Researcher: The target is a DUF4911 domain-containing protein from Negativicutes: MNEIIKLKISPKNINFFNRIMEGYEYLGVVTTLDKNAGILIISTTKDFYEDVLGIVENMPIPVIRIKSS

The starting antibody Fv, numbered sequentially along its heavy (H:) and light (L:) chains, is: VH: QVQLVQSGAEVKKPGSSVKVSCKASGGTSRSLIISWVRQAPGQGLEWMGRIIPIVDLTNYAQKFQGRVTITADKSTSTAYMELSSLRSEDTAVYYCARITYDLDSNEFVNYMNVWGQGTAVTVSS VL: DIQMTQSPSSLSASVGDRVTITCRASQSINKALSWYQQKPGKAPKLLIYAASNLQSGVPSRFSGSGSGTDFTLTITSLQPEDFATYYCQQSLGKTYTFGQGTKVEIK

The predicted pose of the binder on its target:
Amino acid sequence: MNEIIKLKISPKNINFFNRIMEGYEYLGVVTTLDKNAGILIISTTKDFYEDVLGIVENMPIPVIRIKSS
Amino acid sequence: QVQLVQSGAEVKKPGSSVKVSCKASGGTSRSLIISWVRQAPGQGLEWMGRIIPIVDLTNYAQKFQGRVTITADKSTSTAYMELSSLRSEDTAVYYCARITYDLDSNEFVNYMNVWGQGTAVTVSS
Amino acid sequence: DIQMTQSPSSLSASVGDRVTITCRASQSINKALSWYQQKPGKAPKLLIYAASNLQSGVPSRFSGSGSGTDFTLTITSLQPEDFATYYCQQSLGKTYTFGQGTKVEIK
């Protein structure tokens, strides 16, 4: 099953965010939906979903969780 | 239906260390994000720290930074809390609790809905 | 660490009374606020999460409200089994904090 976490970050931080998440590629894969608005998704599984939320919440940059439509 | 079972009561001398275990069983999620919370006799709840075991990420309350170490063994689904340089003020019941994230929120909402039974630690000479 | 100030520290009330407990955060925590009930000798029990969401199995006489810095737990018809100490807890960010607790005594 494929779980989606939708996020908003400052566009200036997208490269940093992607570099951090590459280190956790086994937990989830990042897709940039809108580079200018800073809209990203993380595709993960139900087994790792809570761990990914915890990791993202602990990032040293502001991250806003937005509701998936 | 996750259950948390903690190790038994301990009596310790000042200056020593205590290590309390918290074993998780049951449930359908592989996530084991564990908080540690203590309560001295007649006092309120005091959050100590937590661990995200899959990436070995820990955060500690400022008060306990430098004295507390939280670890986990994923193969046994067990978290540990070790408190060093014990003082009589560390006499308390120590709880573990699982952190659950709200899956449909537009925020990073979490809560502790599953708690261990508590481990009494007495520090006396 | 974000400070949580809970009030009152204790109260006495009769069965059937409406009880209100408040909690104030030292900075905005949006809705990252939970309420717990603890009876003597027992682990805490989750009542409310995300400020207003009732945990499964918790009686409907319990409700929560608030956002930002000011939060309220309400018991609309106090029962004898509601004798307990109540704690708010913020979970915004990397460290969590409990309020000091409110002891509710049945008159």

Modeller: All structures and binding effects here are predictions, not experimental findings.

Researcher: Consider H:R30K, H:T100M, H:L103Y and H:E107R together. Do they raise, lower or preserve predicted binding?

Modeller: They lower it sharply. In the baseline, H:R30 forms a salt bridge with the target's D47 (target residues carry no prefix). In CDR-H3, H:T100 grazes E50, H:L103 rests on Y49, and the backbones of H:L103 and H:E107 hydrogen-bond to R65. The variant has no reliable pose, so the cause is unclear.

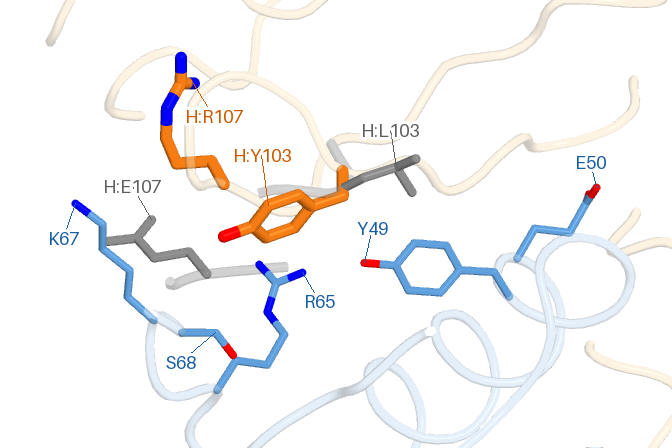
H:L103Y and H:E107R near Y49, E50 and R65, with old side chains gray, new ones orange and target residues blue. Dashes in these pictures mark polar contacts in a single prediction; the description keeps to bonds found in a majority of the models.

Researcher: How do H:N106A and H:N110G affect the bound state?

Modeller: It is predicted to be strongly destabilised. H:N106 lies against I66 and K67, which alanine only brushes, and glycine gives up a faint contact with E57. H:Y101 also loses its hold on E50, so the pair may unsettle CDR-H3 more widely.

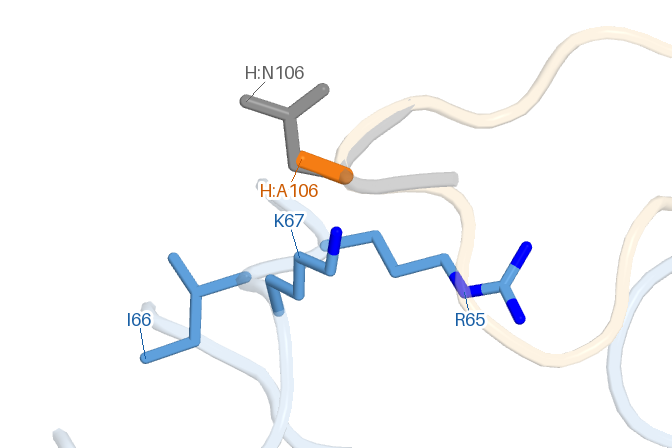
H:N106A beside R65, I66 and K67.

Researcher: Is a variant with H:I52L, H:I54A, H:D102E and L:L92N affinity-enhancing, affinity-reducing or neutral?

Modeller: Strongly affinity-reducing, by prediction. In CDR-H2, H:I52 covers G54 and H:I54 meets L27, F48 and D51. H:D102 bonds to R65 through its backbone, while L:L92 has no lasting contact. With no trustworthy pose for the variant, the four effects cannot be separated.

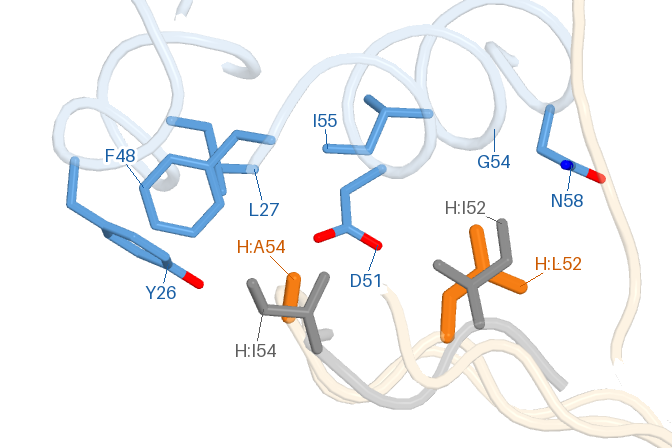
H:I54A and H:I52L near L27, F48, D51 and G54.

Researcher: What do H:Y101R and H:E107Y do to binding?

Modeller: Predicted binding falls steeply. H:Y101 lies across E50, L53 and G54 on a target helix and hydrogen-bonds to E57. A flat ring suits the space over a glycine, and flexible arginine may fill it poorly. But H:E107, a backbone partner of R65, changes too, and the new pose is uncertain.

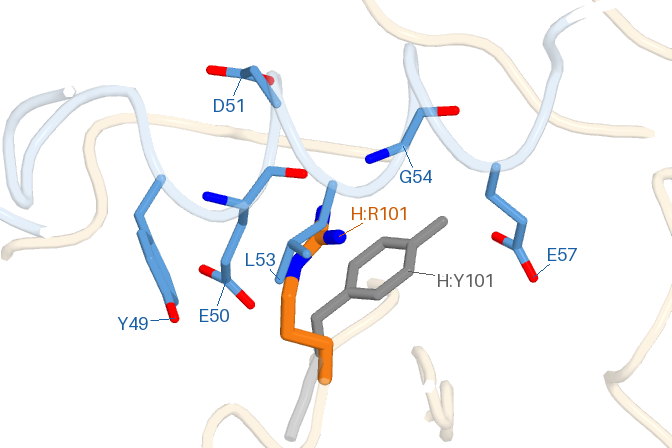
H:Y101R overlaid on the baseline pose, near E50, L53, G54 and E57.

Researcher: How does the complex respond to H:I52S with L:G93Y?

Modeller: The modelled complex is destabilised. Serine trades packing on G54 for a hydrogen bond to D51, and tyrosine replaces glycine's backbone bond to E57 with a glancing contact. H:Y101 also leaves G54. New bonds from H:D104 to S68 and S69 apparently do not compensate.

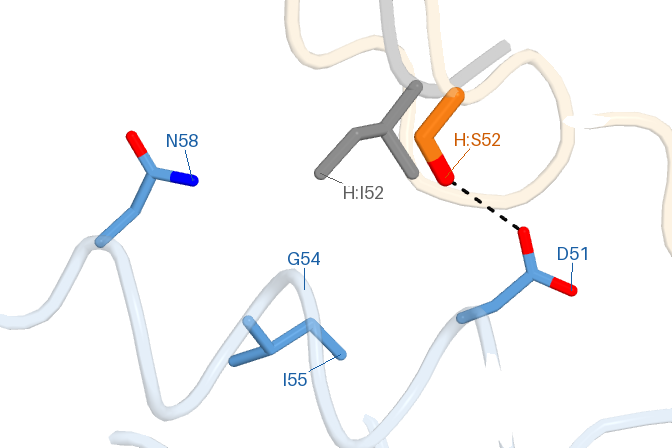
H:I52S near D51, G54 and I55.

Researcher: How would you classify H:L103R alone?

Modeller: Affinity-enhancing in the predictions, and it becomes the baseline. Arginine keeps leucine's packing on Y49 and backbone bond to R65, but loses the backbone bond to Y49. Those contacts don't explain the gain, though a positive charge may suit the nearby acidic E3 and E50.

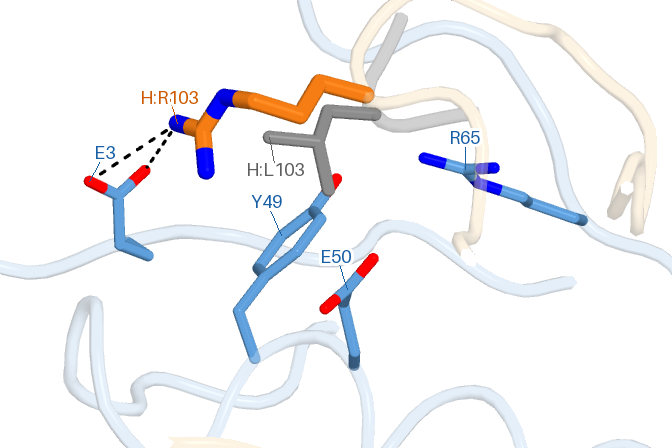
H:L103R among E3, Y49, E50 and R65.

Researcher: Do H:S105K and H:N106Q raise, lower or preserve binding?

Modeller: They are expected to lower it greatly. H:S105 makes a backbone bond to R65, and H:N106 sits against I66 and K67. Longer side chains might crowd this target loop, and lysine might be repelled by its positive charges, but no dependable pose supports either idea.

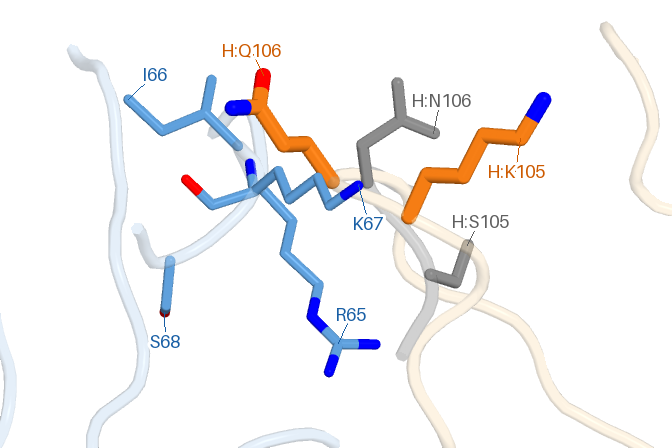
H:N106Q and H:S105K overlaid on the baseline pose, beside R65, I66 and K67.

Researcher: What is the impact of H:L57F and H:F108M on the bound state?

Modeller: A large predicted destabilisation. Phenylalanine at H:57 contacts N58 just as leucine does. H:F108 sits among L53, V56, E57, V63, I64 and R65, whereas methionine misses V63 and I64, and neighbouring H:E107 loses its bond to R65. This largely hydrophobic patch probably prefers a broad ring, though the changes come as a pair.

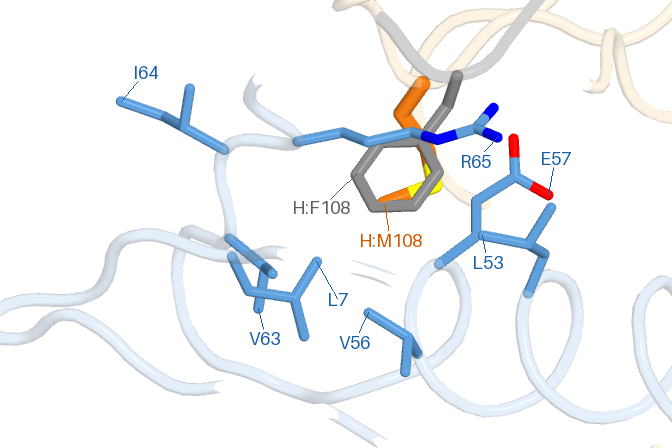
H:F108M near L53, V56, V63 and I64.

Researcher: Which class does H:R50Y with H:E107D fall into?

Modeller: Markedly affinity-reducing, as computed. The baseline has H:R50 hydrogen-bonded to N58 and the H:E107 backbone bonded to R65. The variant has no convincing pose, so contacts cannot say which change matters.

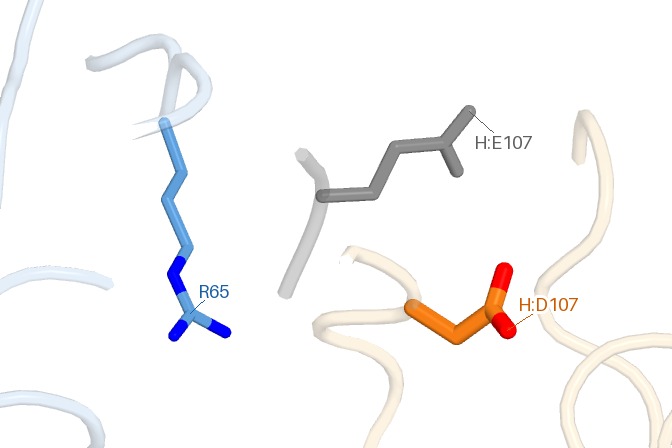
H:E107D overlaid on the baseline pose, beside R65.

Researcher: Consider H:I33M, in CDR-H1. Which way does binding move?

Modeller: Predicted binding is roughly preserved, and the baseline stays. Isoleucine skims E50 and D51, and methionine only E50. Elsewhere, H:I54 gains packing on Y24 and I55, while H:S31 and H:R50 lose hydrogen bonds, shifts that may cancel out.

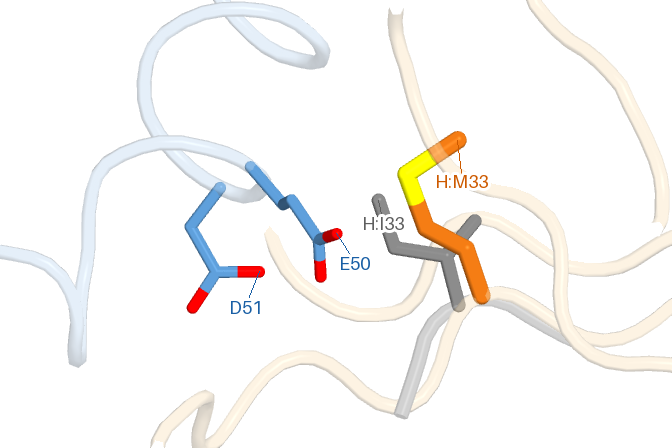
H:I33M near E50 and D51.

Researcher: How is the bound state affected by H:T100R, H:N106D, L:N30G and L:T95S?

Modeller: It is predicted to be stabilised, and all four carry forward. Where threonine hardly reaches E50, arginine packs against it and forms a salt bridge. Aspartate touches I66 and K67 more lightly than asparagine, although its charge may suit R65 and K67. Neither light-chain position has a stable contact before or after. Charge matching is plausible, but no single change can take the credit.

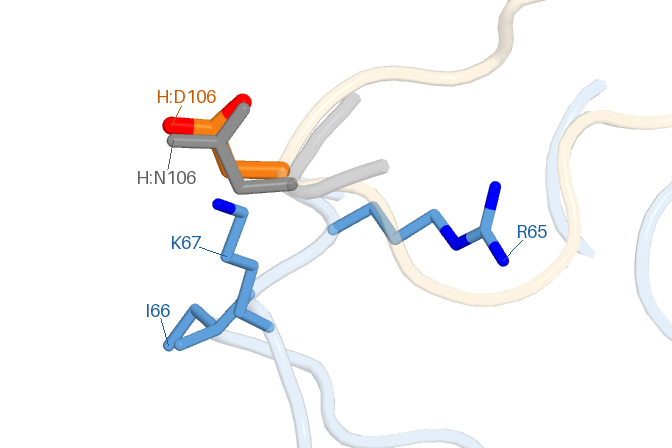
H:N106D beside R65, I66 and K67.

Researcher: Classify H:P53M with H:E107S.

Modeller: Computed to be affinity-enhancing, making this the baseline. Neither proline nor methionine at H:53 holds the target, and serine keeps glutamate's backbone bond to R65. H:S31 regains a hydrogen bond to D51, while H:I33 loses packing on E50. These contacts leave the gain largely unexplained.

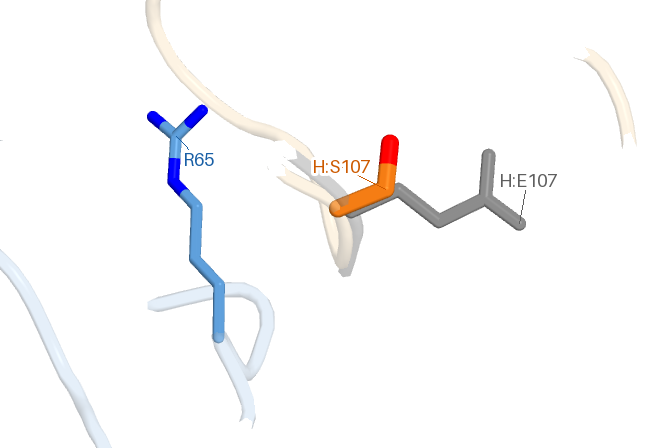
H:E107S beside R65.

Researcher: Do H:I52L and L:G93S strengthen, weaken or preserve binding?

Modeller: They weaken it in the model. H:I52 now touches D51, G54 and I55, and leucine loses D51. Serine at L:93 grazes E57, as glycine does. Isoleucine's branching may fit this helix better, though that change isn't isolated.

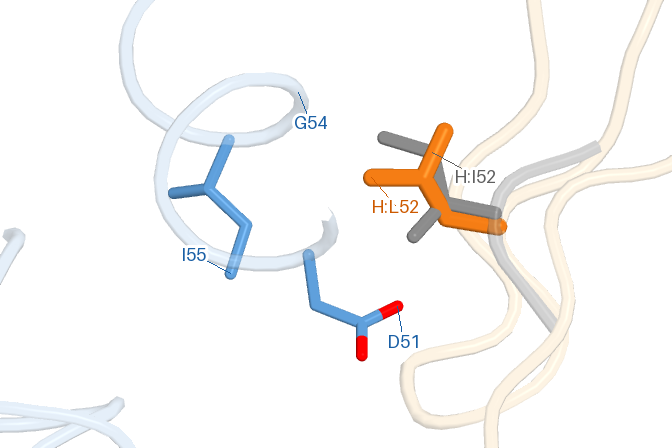
H:I52L against D51, G54 and I55.

Researcher: How would you characterise the bound state with H:R100I and H:S107A?

Modeller: Essentially unaltered in the prediction, so the baseline stands. Isoleucine packs on E50 without arginine's salt bridge, suggesting that the charge is dispensable. Alanine keeps the bond to R65, which uses only the backbone. H:R103 loses its backbone bonds, while H:S31 and H:D104 gain bonds to D47 and S68.

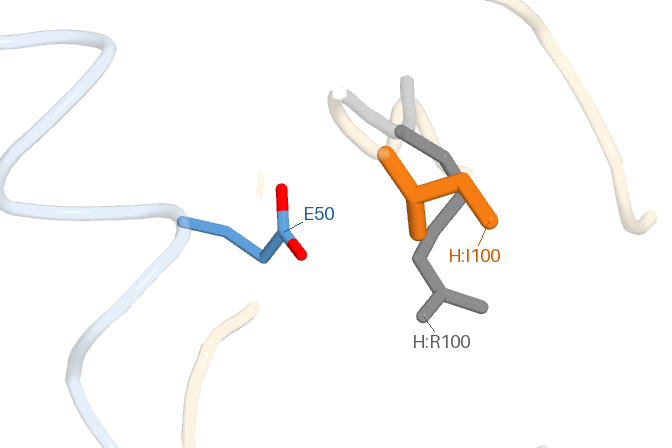
H:R100I beside E50.

Researcher: Are H:R30K, H:I54S, H:R103K and L:G93S together enhancing, reducing or neutral?

Modeller: About neutral for predicted affinity, and none is kept. H:K30 stays against D47 but loses the salt bridge. H:S54 hydrogen-bonds to D51 instead of packing on it, and L:S93 drops the faint E57 contact. H:R103 forms a salt bridge with E3 in this baseline. Lysine keeps that and the Y49 packing, though not the backbone bonds, so either positive side chain seems workable.

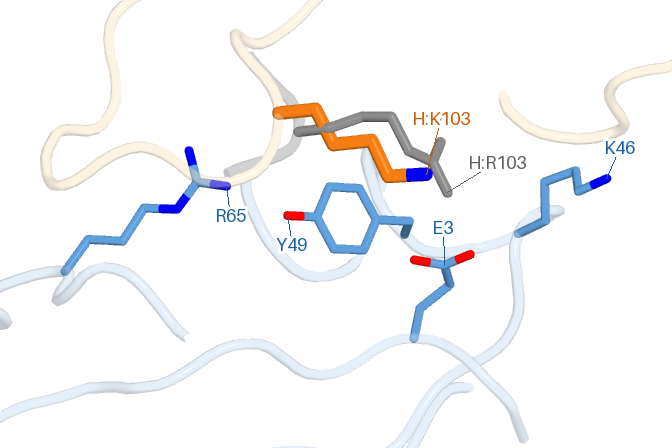
H:R103K near E3, Y49 and R65.

Researcher: Which design is best overall, and what does this target want?

Modeller: The best carries H:P53M, H:T100R, H:L103R, H:N106D, H:E107S, L:N30G and L:T95S. It has a confidently modelled interface and is predicted to bind far better than the start: VH: QVQLVQSGAEVKKPGSSVKVSCKASGGTSRSLIISWVRQAPGQGLEWMGRIIMIVDLTNYAQKFQGRVTITADKSTSTAYMELSSLRSEDTAVYYCARIRYDRDSDSFVNYMNVWGQGTAVTVSS VL: DIQMTQSPSSLSASVGDRVTITCRASQSIGKALSWYQQKPGKAPKLLIYAASNLQSGVPSRFSGSGSGTDFTLTITSLQPEDFATYYCQQSLGKSYTFGQGTKVEIK

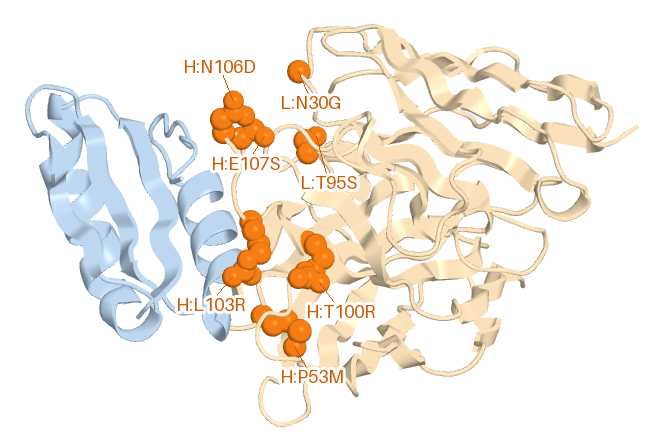
The final complex, with the target pale blue, the binder pale orange and side chains that differ from the start as orange spheres.

Modeller: The predictions favor an interface led by CDR-H3, with aromatic rings at H:Y101, over L53 and G54, and H:F108, against L53, V56 and V63. Hydrophobic H:I52, H:V55 and H:L57 extend the cover along the helix.

They also favor a long, positive side chain at H:103, near Y49 and E3, the only gain traced to a single change. At H:100, arginine or isoleucine can pack on E50. The backbone at H:102, H:103, H:105 and H:107 bonds to R65, and small serine or alanine is accommodated at H:107.

They argue against replacing H:Y101, H:F108 or H:I52, and against long side chains at H:105 and H:106 or bulky ones at H:107, though each of those warnings rests on combined changes.